The starting design is a 76-residue minibinder against an archaeal DUF473 domain-containing protein.

Target sequence: MRYVVLSGISQQVLKSLETNKVKTIEIRSPHNFLSALETNVGDVIFLTSTSLEDVRPGTTGIIAKINEKQISMHRMVQRTEDFYEEAEVQMARLQLQMKGHARVRRAECCAIGEATVVDADEMKFFEGR

Starting binder sequence: SSRPSPEQERALEEVSARVRREYPSLEILVVFKLDEDRVVVYVRIDGKEWLLVVDKEGQSKLYPAIDFHVEAEYFN

A model of the two together, with the target as the first chain:
Amino acid sequence: MRYVVLSGISQQVLKSLETNKVKTIEIRSPHNFLSALETNVGDVIFLTSTSLEDVRPGTTGIIAKINEKQISMHRMVQRTEDFYEEAEVQMARLQLQMKGHARVRRAECCAIGEATVVDADEMKFFEGR
Amino acid sequence: SSRPSPEQERALEEVSARVRREYPSLEILVVFKLDEDRVVVYVRIDGKEWLLVVDKEGQSKLYPAIDFHVEAEYFN
């Protein structure tokens, strides 16, 4: 089964999703933000603590359905006579519903950006990690 | 954390010209630097809003701007 990947997700977040079954996460990294743009409500996605560059066959993770999605971008500007500074902060907020565990069979790069897609096999037994 | 580089600005200009030829109503609302390779542009085309992602090589993709918002805050 093909899944869009969210990589580098903290172990604490993954454990919380696994335990609570439903969790809202906030995504700020550029590569995961681009991955979130590729998704739609109702999609099942693959989440792993493995960093993006290390995702490969055998990588394990959680599969979850997107119940809600919100995309935002914020620009903070400070301007004075002698000083100008701005920062951009992007965020995708996803409410996720735990669906199971999966193991990557093949990792595929998507088109523009870092919207990595994996072909992964759902694991039939639950390990409780 | 900084403004688009000259390379990114050139890529954005090239992509914007190409998109405007296909969609003359293109309106650029906000430009954001995402990282060293990519810029995200909030645009309007025929009353609908989109996110246009542009890389430094001039590749681009449009994403629907559903449930999207932009804020600007000023500090002194």

The binder's fifth strand pairs with a target strand through backbone hydrogen bonds, from target I71 to R79. Binder F32, V40 and F68 gather around target M73, while binder L34, V53 and Y63 lie against the target helix spanning P30 to E38. All structures and binding outcomes here are computer predictions, based on how a model rates the interface, and none is measured.

## Design 1: E71R and F75N

Binder E71 hydrogen-bonds to target H74, and binder F75 rests against target M76. The double mutant scores level with the parent sequence, which is kept. The arginine still touches H74, while the asparagine loses M76 and a backbone bond to target R79, suggesting some tolerance at this end of the strand.

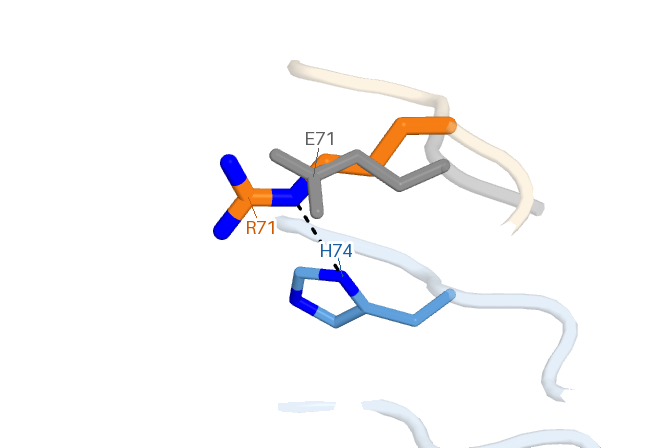
E71R beside target H74, with the old side chain in gray, the new one in orange and target residues in blue. In every panel, a dashed line is a polar contact in that particular model; the discussion ignores those that don't recur across predictions.

## Design 2: D67S and Y74F

Binder D67, in the loop before strand 5, makes a backbone bond to target I71, and binder Y74 touches target V77. The calculation disfavors the pair. The binder cannot be placed reliably, so no contacts are available to explain the decline.

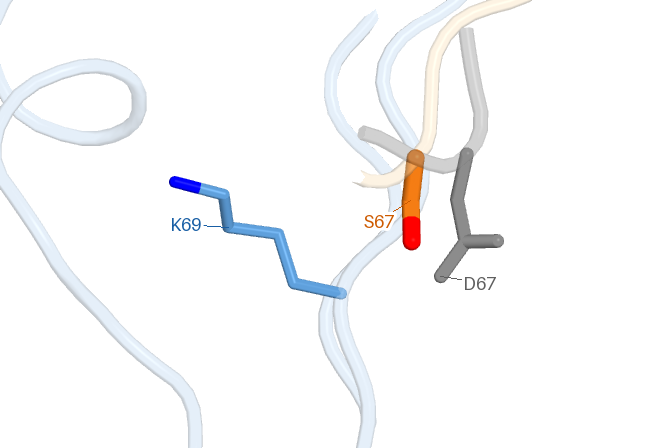
D67S shown with target K69.

## Design 3: D67N and A72V

Binder D67 holds target I71 through its backbone, and A72, on strand 5, only grazes target R75. This design scores far above the parent sequence, and both mutations are carried forward. The asparagine adds a hydrogen bond to the backbone of target K69 and contact with target Q70, while the valine sits against R75. Binder R3 loses its salt bridge to target E86. Better loop anchoring and valine's preference for strands may both contribute.

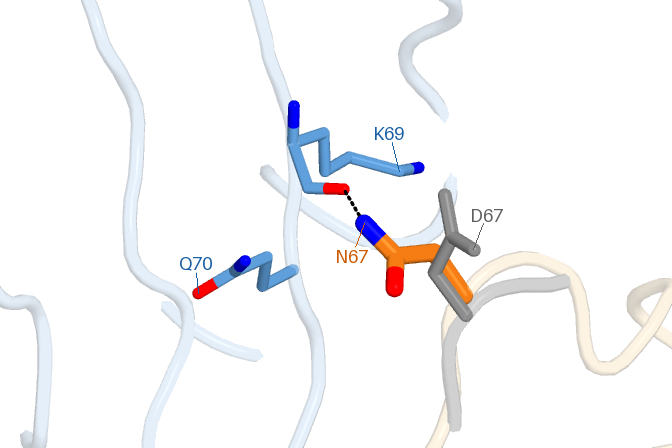
D67N beside target K69 and Q70.

## Design 4: V31Y and V72Y

Both binder valines meet target R75, V31 through a backbone hydrogen bond from strand 1 and V72 through packing. Replacing them is predicted to be harmful. Y72 keeps its contact, but Y31 loses the hydrogen bond, perhaps because two large rings fit poorly around one arginine.

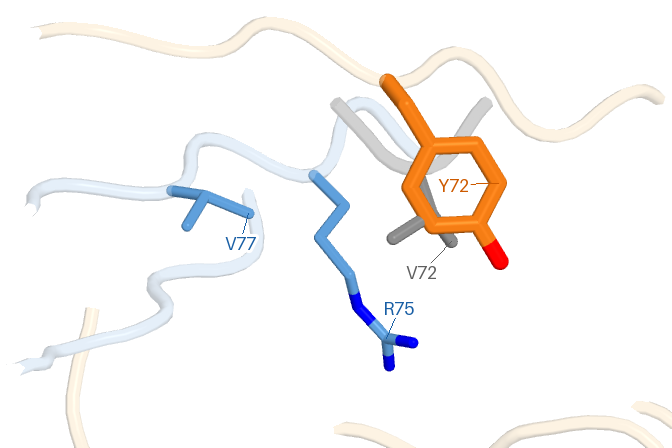
V72Y with target R75 and V77.

## Design 5: S1G and Y74F

The binder's terminal S1 brushes target E86, and its Y74 lies against target V77. The result falls below the parent sequence. The glycine skims target E88 and the phenylalanine keeps V77, so the contacts offer little explanation. Y74F has now appeared in two disfavored designs, though never alone.

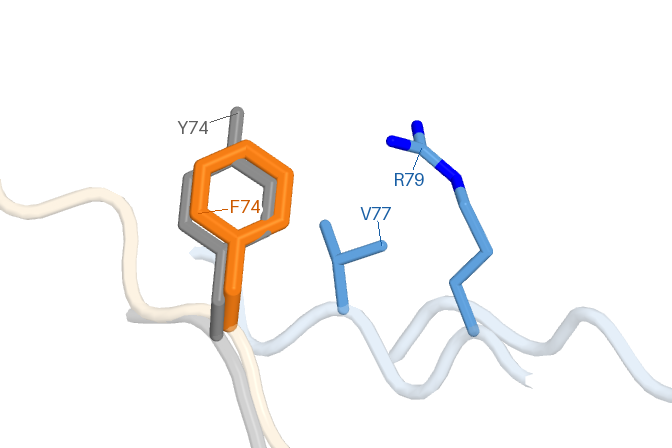
Y74F near target V77 and R79.

## Design 6: R3F and F68I

Binder R3 lightly touches target Y84, while F68, on strand 5, covers target I71 and M73. These mutations are disfavored. The new F3 only grazes target E86, I68 no longer reaches M73, and binder N67 loses its packing with target Q70. Isoleucine may be too short to replace the ring.

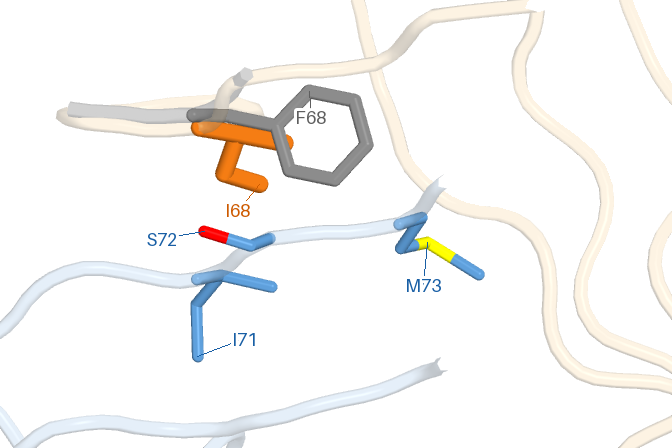
F68I against target I71, S72 and M73.

## Design 7: V31D and D35W

On binder strand 1, the V31 backbone bonds to target R75 and D35 touches target P30. The design scores far below the parent sequence and has no dependable modelled placement. Aspartate's poor fit to strands or tryptophan's bulk near the helix could be responsible.

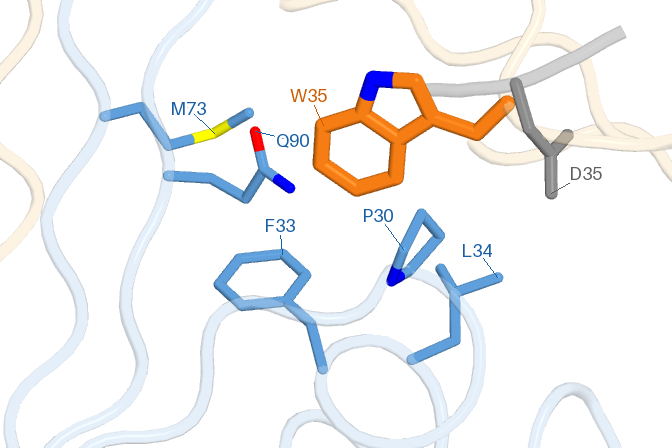
D35W with target P30, F33, L34, M73 and Q90.

## Design 8: S1M and Y63I

Binder S1 is at the fringe near target E86, whereas Y63, on strand 4, lies across target L37 and E38 and hydrogen-bonds to the glutamate. The change is predicted to be very harmful. The methionine finds no stable partner, and the isoleucine retains only L37. Losing the ring and hydroxyl that engage E38 seems the likelier cause.

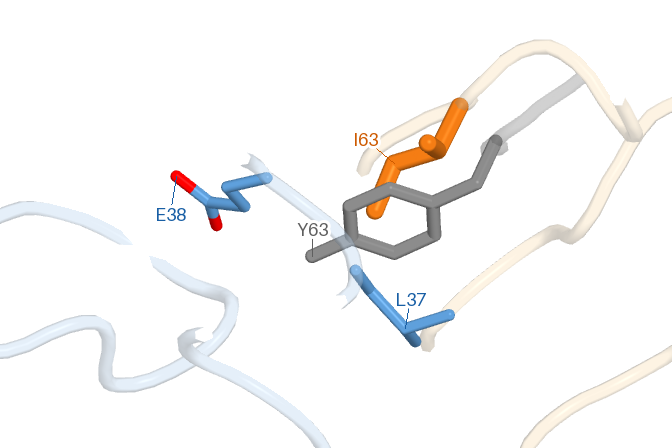
Y63I beside target L37 and E38.

## Design 9: R38Y and E71Y

Binder R38, on strand 2, touches target L34, and binder E71 leans on target H74. The calculation favors this pair, which joins the parent sequence. Y38 keeps the leucine contact and both touches and hydrogen-bonds to target E114, while Y71 repeats the glutamate's contacts. Binder K61 also regains contact with target I112. The added interactions point toward position 38, although its effect is not isolated.

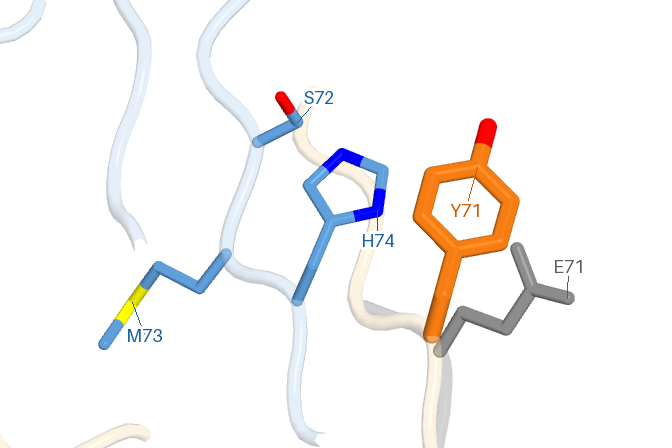
E71Y alongside target S72, M73 and H74.

## Design 10: R3M and V53Y

Binder R3 skims target Y84 and E86, and V53, on strand 3, meets target L34. Together the mutations score far below the parent sequence. The methionine makes no lasting contact. The tyrosine still touches target L34, but binder L34 and Y38 both lose that residue, suggesting that the larger ring pushes its neighbors off the helix.

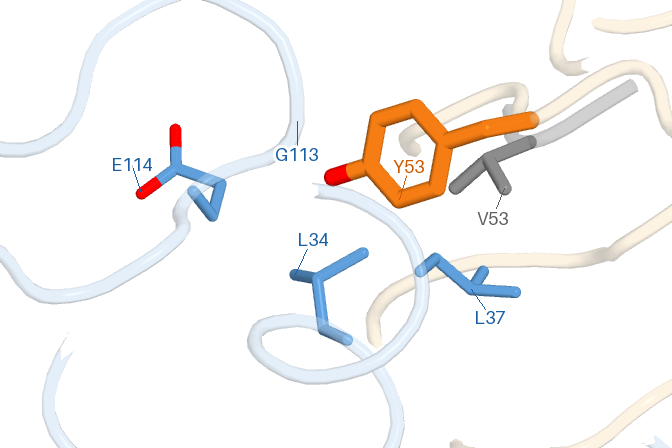
V53Y among target L34, L37, G113 and E114.

## Design 11: L34A and H69F

Binder L34 nestles among target P30, F33, L34 and Q90. Binder H69 hydrogen-bonds to target Q70 and takes part in the strand pairing. The calculation strongly disfavors this design and gives it no reliable pose. Alanine would remove much of a central hydrophobic contact, and phenylalanine cannot make the histidine's side-chain bond, so either could matter.

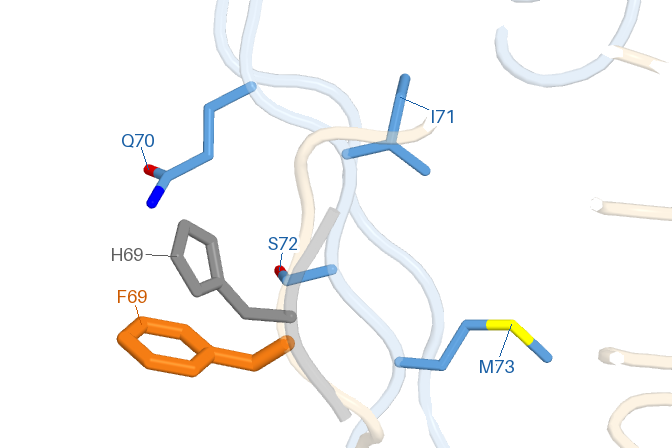
H69F laid onto the parent sequence's pose, with target Q70, I71, S72 and M73.

## Design 12: Y38R and H69E

Binder Y38 touches target L34 and bonds to target E114, while binder H69 both contacts and bonds to target Q70. The substitutions are predicted to be harmful. The arginine keeps both neighbors without the hydrogen bond, and the glutamate keeps its bond without the packing. Either loss may contribute.

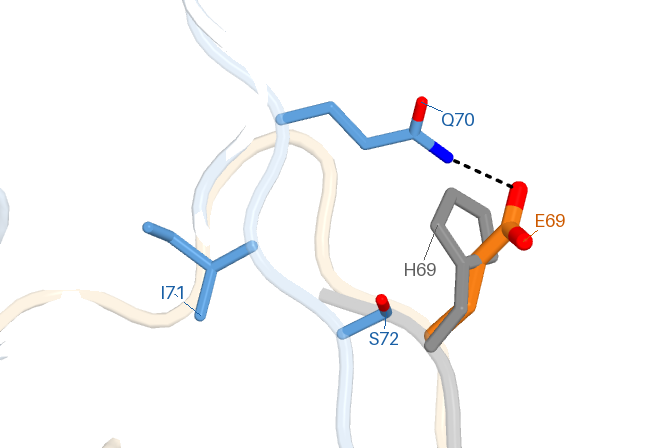
H69E next to target Q70, I71 and S72.

## Design 13: L51F and H69L

Binder L51, on strand 3, just reaches target L37 and I71, and binder H69 engages target Q70. This variant lands far below the parent sequence. The phenylalanine makes fuller contact with target L37, I71 and M73, while the new leucine keeps the strand pairing but loses Q70. The ring may crowd the interface, or position 69 may need a polar side chain.

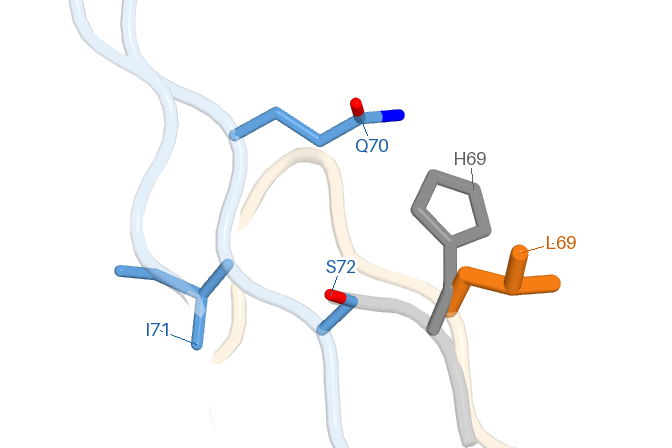
H69L with target Q70, I71 and S72.

## Design 14: V40W and V70F

Binder V40, on strand 2, rests on target M73, which binder V70 only brushes. Enlarging both is strongly disfavored. Both rings contact M73, and the tryptophan also reaches target F33, L34 and L37. However, binder L34 loses target P30 and L34, so the added bulk appears to displace existing packing.

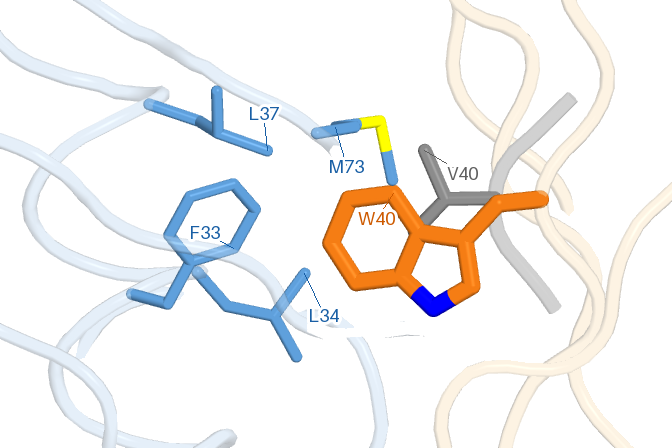
V40W amid target F33, L34, L37 and M73.

## Design 15: L34K and Y74S

Binder L34 sits between the target helix and target Q90, and binder Y74 covers target V77. The predicted effect is very harmful. The lysine bonds to the backbones of target R28 and Q90 but loses target L34, and the serine hardly reaches V77. New polar bonds apparently cannot replace the hydrophobic contacts.

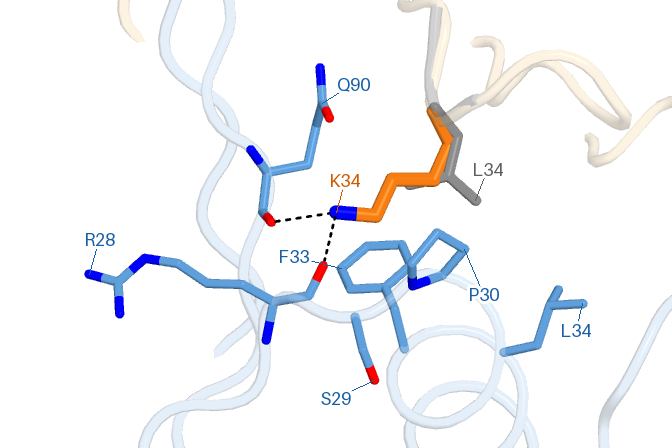
L34K with target R28, S29, P30, F33, L34 and Q90.

## Design 16: V40L and Y71E

Binder V40 touches target M73, and binder Y71 lies against target H74. The design scores above the parent sequence and replaces it. The leucine reaches target F33 and Q90, binder L51 settles against target L37 and M73, and binder V53 loses target L34. The restored glutamate keeps the tyrosine's contacts, so a moderate increase in size at position 40 is the more plausible source of the gain.

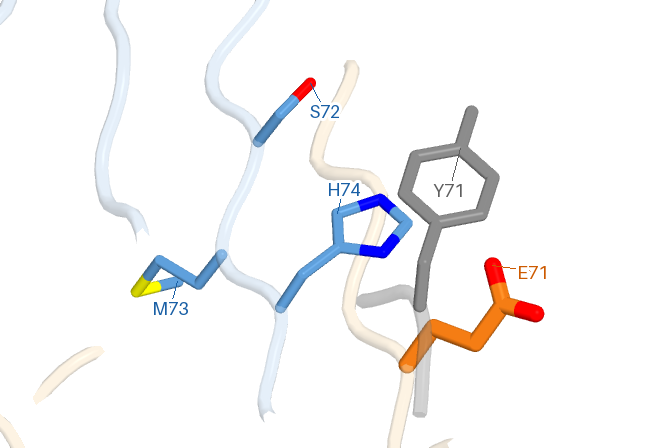
Y71E alongside target S72, M73 and H74.

## Design 17: F32N and K61L

Binder F32, on strand 1, spans target M73, H74, R75 and E88, while K61, on strand 4, forms a salt bridge with target E38. The calculation strongly disfavors replacing them. The asparagine bonds to target Q90 but gives up H74 and R75, and the leucine touches target G113 with no charge to offer E38. Both the missing ring and the missing ion pair could be costly.

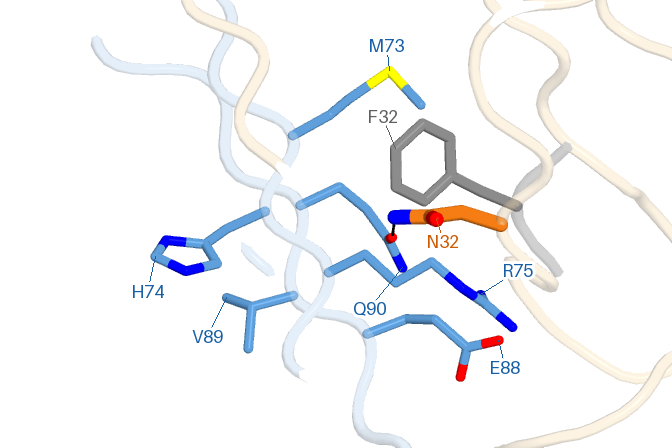
F32N among target M73, H74, R75, E88, V89 and Q90.

## Design 18: I66K and H69D

Binder loop residue I66 has no consistent target contact, and binder H69 bonds to target Q70. The pair is predicted to be harmless, and the parent sequence stays. The lysine also remains free, while the aspartate preserves the strand pairing, touches target S72 and bonds to target H74. That bond may compensate for leaving Q70.

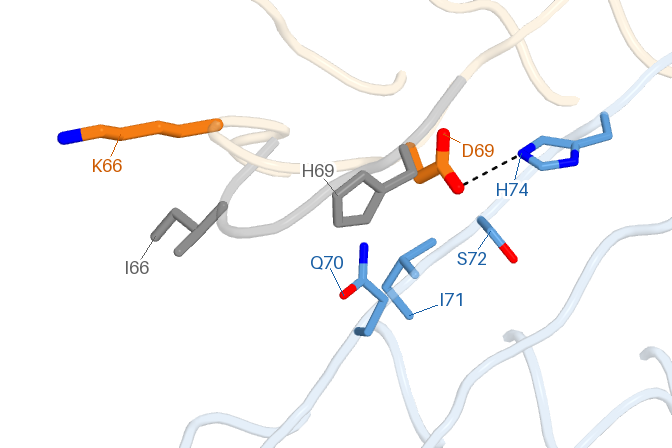
H69D and I66K with target Q70, I71, S72 and H74.

## Design 19: Y38H and H69D

Binder Y38 now contacts target L34 and G113, and binder H69 engages target Q70. This design scores about the same as the parent sequence, which is retained. H38 touches target L34 and E114, and the aspartate again bonds to target H74. A smaller polar ring seems adequate at position 38 in this combination.

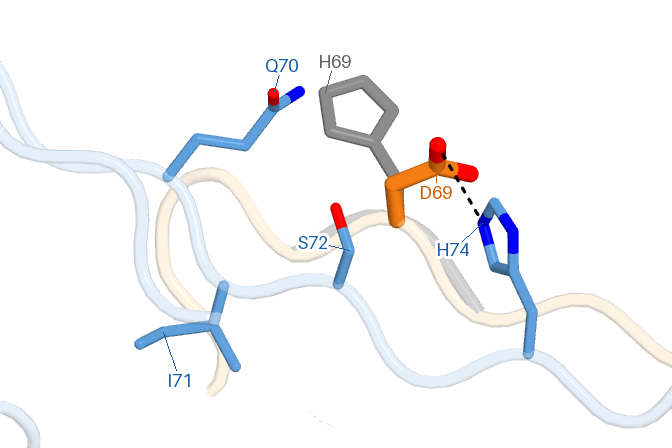
H69D near target Q70, I71, S72 and H74.

## Final sequence and target preferences

Design 16 is the best overall and scores far above the start, from which it differs by R38Y, V40L, D67N and A72V.

Final binder sequence: SSRPSPEQERALEEVSARVRREYPSLEILVVFKLDEDYVLVYVRIDGKEWLLVVDKEGQSKLYPAINFHVEVEYFN

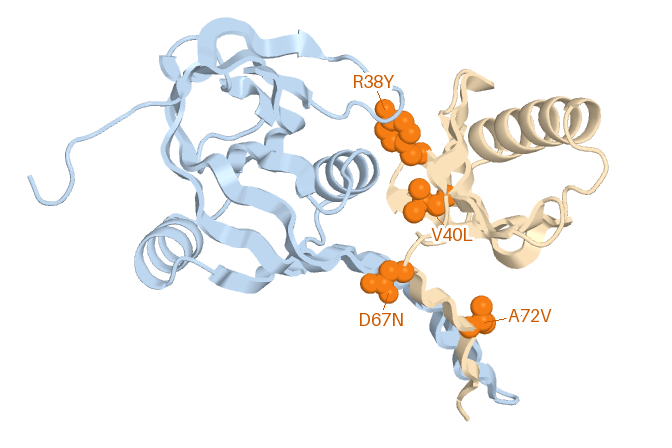
The final complex, with the target in pale blue, the binder in pale orange and side chains that differ from the start as orange spheres.

The predictions favor a binder that pairs a strand with target I71 through R79 and covers the hydrophobic surface between target M73 and the helix. Because mutations come in pairs, preferences at single positions are inferences. On the binder, that surface appears best served by aromatic F32 and F68, leucines at 34, 40 and 51, and compact valines at 53 and 70. Along the target strand, binder V31 and V72 meet R75, and binder Y74 covers V77.

Around this core, the predictions favor polar partners: binder K61 and Y63 for target E38, binder N67 for the backbone of target K69, and a polar ring at binder position 38. Histidine or aspartate suits binder position 69, while position 71 appears tolerant, probably because its backbone does most of the work.

The calculation disfavors designs that put large rings at binder positions 31, 35, 40, 51, 53 or 70, shrink or charge binder L34, make position 69 hydrophobic, or remove the rings at 32, 63, 68 or 74. Extra contacts seem to offer little when they displace packing that is already in place.